The target is an ester cyclase from Dyadobacter, or possibly one domain of it. The site spans a helical surface, neighbouring strands and loops, and mixes hydrophobic side chains with charged ones.

Target sequence: MENLNQQCAVGFIEDIWNMGRFEKLSNYLHADFRDHSLPKFCQNRFGLILYLKAVKKELRHHTSIEELTCEGELVVIRFSLLSSRRDSQQDEKSVVRGYRYLRMRENKIIDHWEMIQSIKPCAPSDASLALAS

The binder is a nanobody, numbered sequentially along its chain rather than by an antibody scheme.

Starting nanobody: EVQLVESGGGLVQTGDSLRLSCAASGSTFFIQIWAWFRQAPGKQRELVARVRLDGTTVYADFAKVRFTISRDTAKQTVYLQMSSLRPEDTAVYYCAVYFLLLFYWGQGTQVTVSS

Here is the predicted structure of the unmutated complex.
């Protein structure tokens, strides 16, 4: 059974990260929201929109939730992020795995941390080319 | 559109120190992680060290004692101070950054440690 904090966290990933429905941001983010993984002057709700617009200009990407743990006002998402560059003519994909830590208040996200656990870069078939990246 | 330029590699003797540098240029505002990786002949690329915006660091076990990662935020430059170098440290060392949900890589700099 999902709770309101879990529903908010899932919606944030799907509507904002995956779909770019930025008009829905206030449904998910508290007014005092900070993204601690962003540069200090760009950590509020507007800064996150600026960041995600920059990402979406350069990449096609999709975040899958592999596991979600909700305890009190903390939601932890174990994720995988599949992405590819928009300017690539080849089907080159990258996988980033990690965790998103979300502190909740009033059933909205007030703090976000991203922790990268592992990467698999978009690699050509040759190992030496993968090193040149 | 981030560019990374490594420098500081070369041929050194066992026991020597080297400092590797990596300067980032271009659209660097959203770089979130700076890292050094290395790859020896016939081996997979492996993490040496990384540092995040808040200054927290992670080191591979082989690097914890002998290597130090540091960052000069004004110069958008990351360093790897390597000391007590050994022949097994011979590898191409790569600078990498996590930027806009991808890792970007430099061309690498060769470090060769002779007996």
């Amino acid at each position: 059974m999902e709770n309101l904090n879990q529903q908010c966290a899932v919606g944030f990933i799907e509507d904002i990260w995956n779909m770019g429905r930025f008009e829905k941001l206030s449904n998910y983010l508290h007014a005092d929201f900070r993204d601690h993984s962003l540069p200090k002057f760009c950590q509020n709700r507007f800064g996150l929109i600026l960041y995600l617009k920059a990402v979406k200009k350069e990449l096609r990407h999709h975040t899958s939730i592999e596991e979600l743990t909700c305890e009190g006002e903390l939601v932890v998402i174990r994720f995988s992020l599949l992405s590819s560059r928009r300017d690539s003519q080849q089907d080159e994909k990258s996988v980033v795995r990690g965790y998103r830590y979300l502190r909740m208040r009033e059933n909205k996200i007030i703090d976000h941390w991203e922790m990268i656990q592992s990467i698999k870069p978009c690699a050509p078939s040759d190992a030496s080319l993968a090193l040149a990246s | 559109e981030v560019q990374l330029v490594e420098s500081g590699g070369g041929l050194v003797q066992t026991g020597d120190s080297l400092r590797l540098s990596c300067a980032a240029s271009g659209s660097t505002f959203f770089i979130q992680i700076w890292a050094w990786f290395r790859q020896a002949p016939g081996k997979q690329r492996e993490l040496v060290a990384r540092v995040r915006l808040d200054g927290t660091t992670v080191y591979a076990d082989f690097a914890k004692v002998r290597f130090t990662i540091s960052r000069d935020t004004a110069k958008q430059t990351v360093y790897l101070q390597m000391s007590s170098l050994r022949p097994e440290d011979t590898a191409v060392y790569y600078c990498a950054v996590y930027f806009l949900l991808l890792f970007y890589w430099g061309q690498g700099t060769q470090v060769t440690v002779s007996s």

All structures and binding changes here come from computation, with nothing measured in the lab. Every replacement is in the nanobody, and each mutant is built on and compared with the reference, the best design so far.

## Glycine in CDR3

Is there a predicted binding penalty from Leu100Gly? Yes, a large one. In the starting design, this CDR3 leucine rests against the target's helical Tyr51, Ala54 and Val55. Without it, the model finds no reliable placement for the nanobody. Glycine removes the hydrophobic side chain and loosens the backbone, and either could be costly.

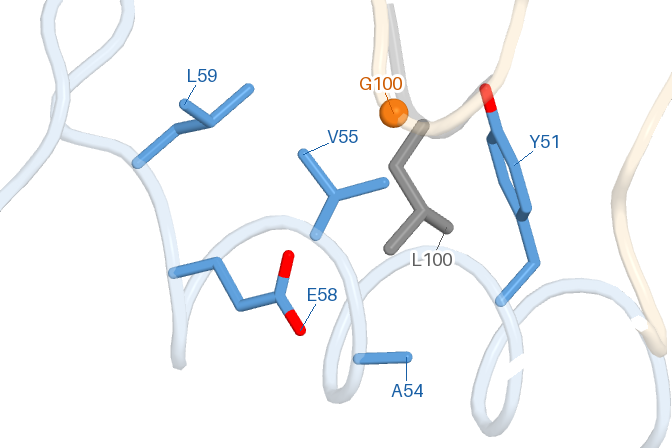
Leu100Gly beside target Tyr51, Ala54 and Val55, with the old side chain gray, the new residue orange and target residues blue. Throughout, dashed lines are the polar contacts of just the one model drawn; the text goes by what most predictions agree on, which may be fewer bonds.

## Changes in CDR1 and CDR2

What is the expected outcome of Gln32Glu/Thr57Ala? The model predicts much weaker binding, with no dependable pose. Gln32 in CDR1 hydrogen-bonds to the target's Ser37 backbone and to Tyr51, while Thr57 in CDR2 makes no lasting contact. Glutamate adds a charge and cannot donate hydrogen bonds as glutamine does. That makes it the likelier cause, though the pair is not separated.

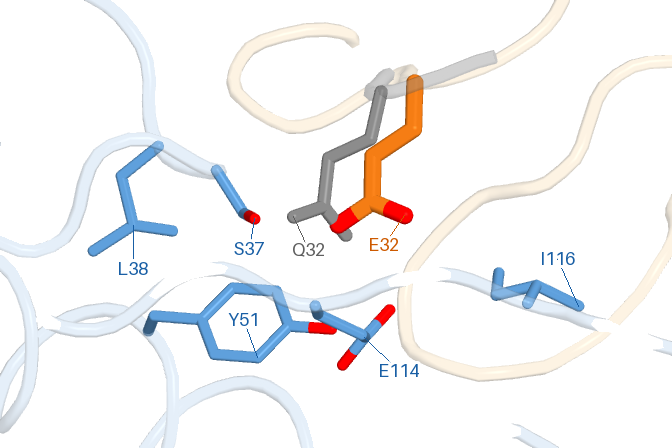
Gln32Glu near target Ser37, Leu38 and Tyr51.

## Arginine at position 99

Would swapping the reference for Phe99Arg improve predicted binding? Yes, it is an improvement. Phe99 in CDR3 has no steady partner, whereas arginine forms a salt bridge with the target's Glu58. That pairing of opposite charges plausibly explains the gain. Meanwhile, the nanobody's Phe29 moves from target Pro39 and Cys42 to Phe41. This mutant becomes the reference.

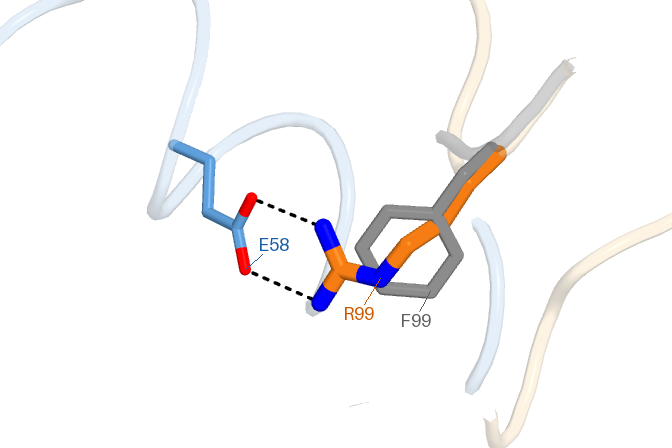
Phe99Arg and target Glu58.

## Replacing a pair of leucines

Consider Leu53Tyr/Leu100Asp. Does it raise, lower or preserve predicted binding? It lowers it sharply. Leu53 in CDR2 lies against the target's Leu38 and Pro39, and Leu100 covers the helical patch. The mutant has no trustworthy pose. Aspartate seems ill suited to a hydrophobic surface beside the target's acidic Glu58, but the bulkier tyrosine may contribute too.

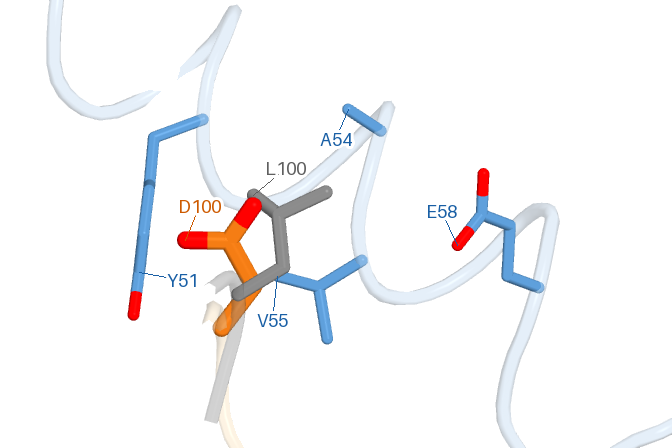
Leu100Asp near target Tyr51, Ala54, Val55 and Glu58.

## Isoleucine and lysine in CDR3

Does Leu101Ile/Tyr104Lys carry a predicted penalty? Yes, a heavy one, and the model cannot settle on a complex. Leu101 nestles among the target's Trp17, Tyr51, Val55 and Leu81, while Tyr104 only grazes target Glu58 and Arg85. Isoleucine branches closer to the backbone and may fit that pocket poorly. Lysine could also be repelled by Arg85.

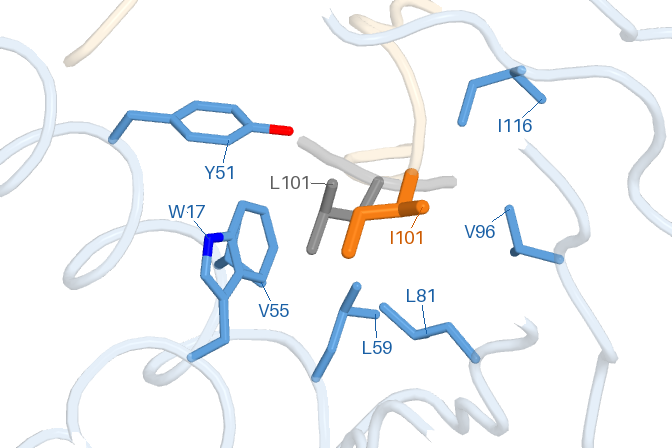
Leu101Ile among target Trp17, Tyr51, Val55 and Leu81.

## A ring at position 32

What should we expect from Gln32Phe? Binding is predicted to be greatly diminished. The ring touches the target's Leu38, Pro39 and Tyr51, but gives up glutamine's hydrogen bonds. The nanobody's Tyr98 also loses its hydrogen bond to target Glu114, and new contacts elsewhere do not compensate. Together with the glutamate mutant, this suggests that position 32 needs a hydrogen-bond donor.

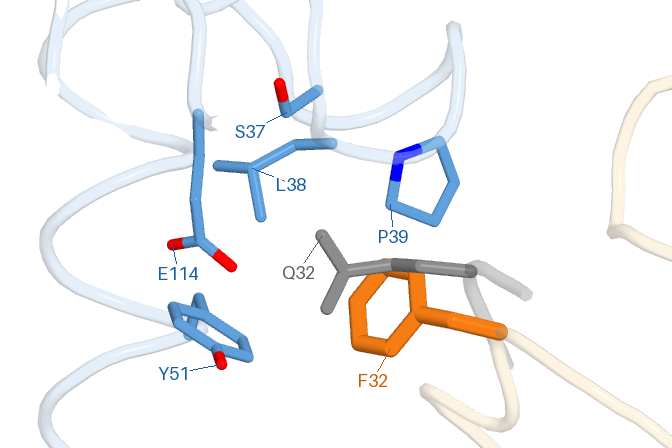
Gln32Phe beside target Ser37, Leu38, Pro39 and Tyr51.

## Polar residues by the target loop

Would trading the reference for Phe29Asp/Leu53Thr help predicted binding? Yes, it would. Phe29 in CDR1 leans on the target's Phe41, and Leu53 on Leu38 and Pro39. Their smaller replacements merely brush this loop, while the backbone of the nanobody's Leu101 gains a hydrogen bond to target Tyr51. Less bulk may let CDR3 settle better, though neither replacement can be credited alone. Both enter the reference.

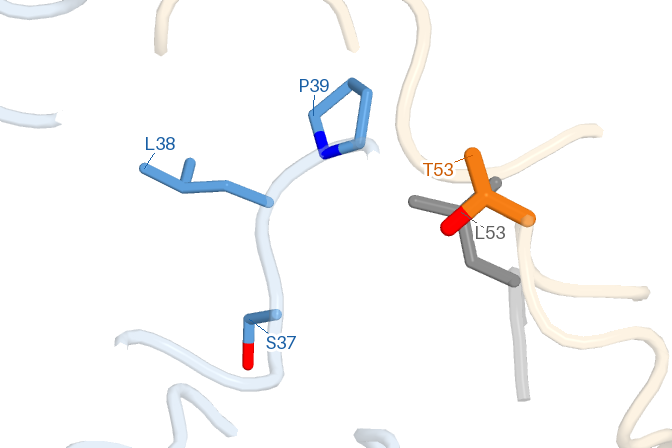
Leu53Thr near target Ser37, Leu38 and Pro39.

## A pair of tryptophans

Take Ile33Trp/Leu101Trp. Does predicted binding rise, fall or hold? It falls steeply. In CDR1, Trp33 presses against the target's Ile116, which isoleucine scarcely reaches. Trp101 keeps leucine's pocket neighbours and extends to target Leu52 and His61, but loses the backbone hydrogen bond to Tyr51. The added contact does not account for the drop; perhaps the large rings strain the fit.

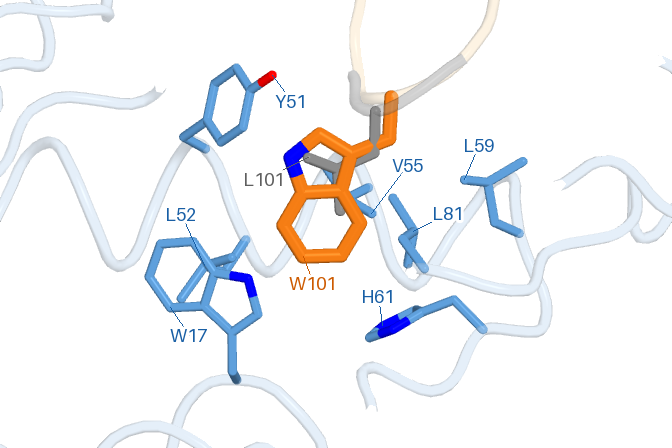
Leu101Trp among target Trp17, Tyr51, Leu52, Val55, His61 and Leu81.

## Positions 57, 102 and 103

Any predicted penalty from Thr57Ala/Leu102Val/Phe103Tyr? Yes, there is one. Position 57 stays clear of the target. In CDR3, Val102 keeps leucine's contact with target Leu59 but no longer reaches Arg85. Tyr103 meets target Leu129, leaving Ile116 and Ile119, where phenylalanine sits. The pose shifts and Leu101 loses its backbone hydrogen bond, so the cost may reflect an overall repositioning.

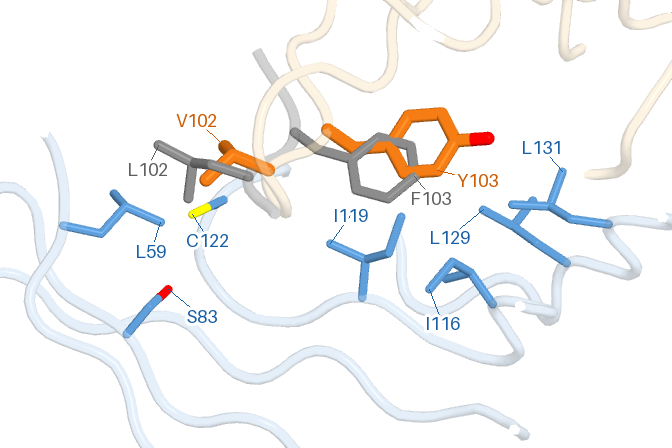
Leu102Val and Phe103Tyr with target Leu59, Ile116, Ile119 and Leu129.

## Asparagine and tryptophan in CDR3

What is the expected effect of Leu101Asn/Tyr104Trp? The mutant is predicted to have weaker binding. Asn101 hydrogen-bonds to the target's Tyr51 and still touches Leu81, but lets go of Trp17 and Val55. Trp104 lies against target Arg85 more fully than tyrosine does, and the nanobody framework picks up target Leu129 and Leu131. These additions apparently cannot make up for a poorly filled hydrophobic pocket.

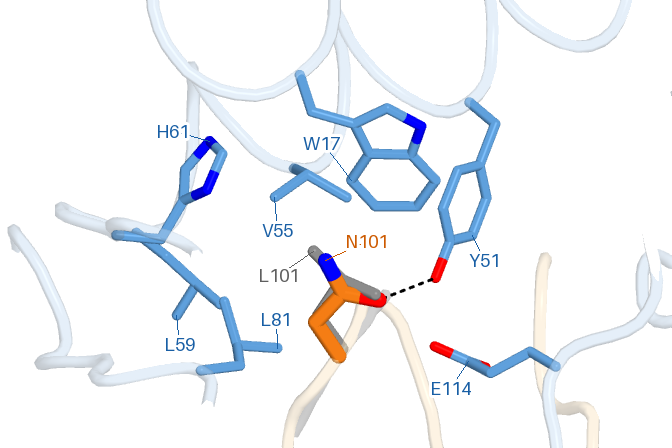
Leu101Asn near target Trp17, Tyr51, Val55 and Leu81.

## Positions 96, 102 and 103

Would switching to Ala96Arg/Leu102Val/Phe103Tyr strengthen predicted binding? Yes, and this mutant becomes the reference. Position 96, at the base of CDR3, has no steady target contact before or after. Val102 again keeps target Leu59 and drops Arg85, while Tyr103 leaves Ile116 but stays on Ile119. The nanobody's Phe30 gains target Leu50, and Gln32 keeps its hydrogen bond to Ser37 while losing the one to Tyr51.

The same replacements at 102 and 103 fare worse alongside Thr57Ala. The two mutants differ only at positions without steady contacts, so the reversal has no direct explanation. An indirect effect on loop shape is possible.

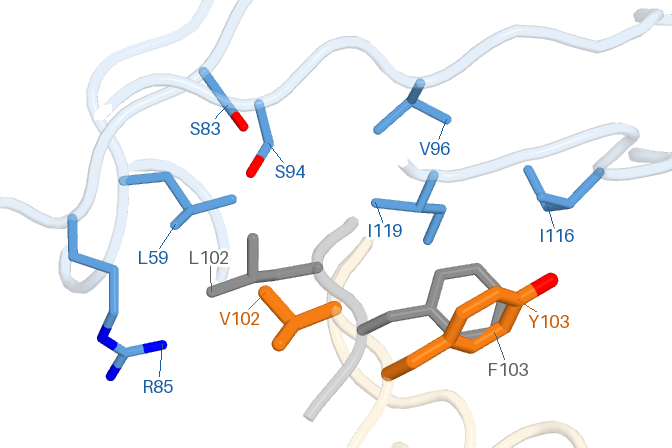
Leu102Val and Phe103Tyr with target Leu59, Arg85, Ile116 and Ile119.

## Tyrosines and a proline

Consider Phe30Tyr/Tyr98Pro/Leu100Tyr. Is predicted binding raised, lowered or preserved? It is lowered drastically, leaving no credible pose. Phe30 in CDR1 spans the target's Phe41, Cys42, Leu50, Tyr51 and Ala54. Tyr98 in CDR3 hydrogen-bonds to target Glu114 and lies along Ile116 and Ile119. Proline cannot supply that bond and restricts the backbone, while the new tyrosines may crowd the helix. Any of these could be responsible.

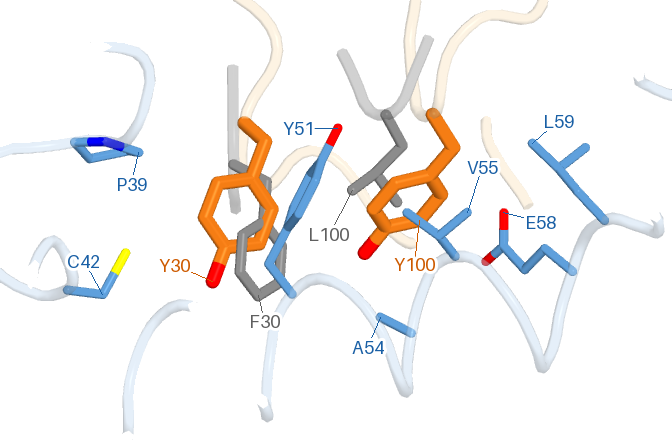
Phe30Tyr and Leu100Tyr near target Cys42, Tyr51, Ala54 and Val55.

## Positions 53, 103 and 104

Does Thr53Ile/Tyr103Ala/Tyr104Phe cost any predicted binding? Yes, it does. Ile53 keeps threonine's contact with the target's Pro39, and Ala103 still touches Ile119, though with a much smaller side chain. Tyr104 hydrogen-bonds to target Arg85 in the current reference, but phenylalanine lacks the hydroxyl and loses touch. The missing bond and the missing ring at 103 are both plausible causes.

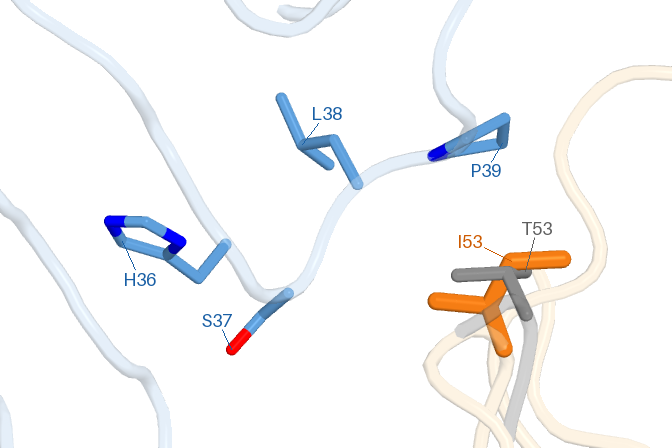
Thr53Ile beside target Leu38 and Pro39.

## Charges facing the strand

What outcome is expected for Tyr98Arg/Tyr103Asp? A drop in predicted binding. Arg98 stays against the target's Ile116 and Ile119, but loses tyrosine's hydrogen bond to Glu114 and forms no salt bridge in its place. Asp103 hardly reaches Ile119. This largely hydrophobic stretch of strand seems to suit rings better than charges.

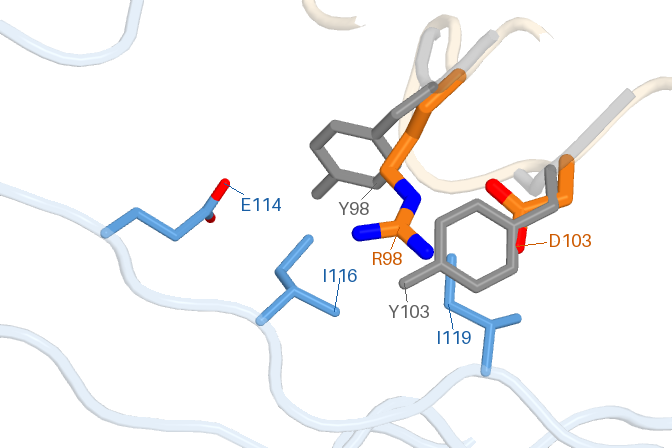
Tyr98Arg and Tyr103Asp with target Glu114, Ile116 and Ile119.

## Glutamine at position 103

Would Tyr103Gln be a predicted improvement on the reference? No, it is a setback. Glutamine keeps contact with the target's Ile119 and even hydrogen-bonds to its backbone. However, the nanobody's Phe30 loses target Leu50, and Gln32 sits less snugly against Ser37. As with alanine and aspartate here, removing the ring may weaken the support for the whole pose.

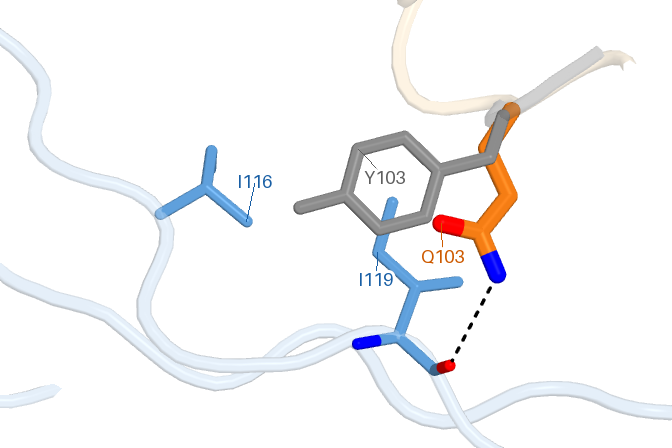
Tyr103Gln beside target Ile116 and Ile119.

## What the predictions favor

The best design carries Phe29Asp/Leu53Thr/Ala96Arg/Phe99Arg/Leu102Val/Phe103Tyr. Its interface is modelled with confidence, and it is predicted to bind far better than the starting nanobody.

Final nanobody: EVQLVESGGGLVQTGDSLRLSCAASGSTDFIQIWAWFRQAPGKQRELVARVRTDGTTVYADFAKVRFTISRDTAKQTVYLQMSSLRPEDTAVYYCRVYRLLVYYWGQGTQVTVSS

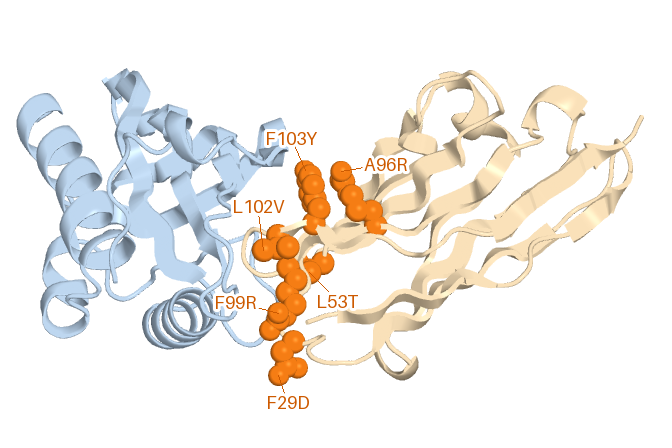
The final complex, with the target pale blue, the nanobody pale orange and side chains that differ from the start shown as orange spheres.

The predictions favor a hydrophobic centre in CDR3. Leu100 covers the target's Tyr51, Ala54 and Val55, and Leu101 fills the pocket by Trp17 and Leu81. Next to them, Val102 meets target Leu59 and an aromatic ring at 103 rests on Ile119, while Phe30 bridges the target's loop and helix.

Around that centre, they favor well-matched polar groups: Gln32 for the target's Ser37 backbone, Tyr98 for Glu114, Arg99 for Glu58 and Tyr104 for Arg85. Smaller polar residues at 29 and 53 do well as a pair.

They argue against glycine at 100 and against trading the amide at 32 or the ring at 103 for the alternatives tried. Other changes at 98, 100, 101 and 104 also look unpromising, although that evidence comes from combined replacements. Extra contact alone is no guarantee of better predicted binding.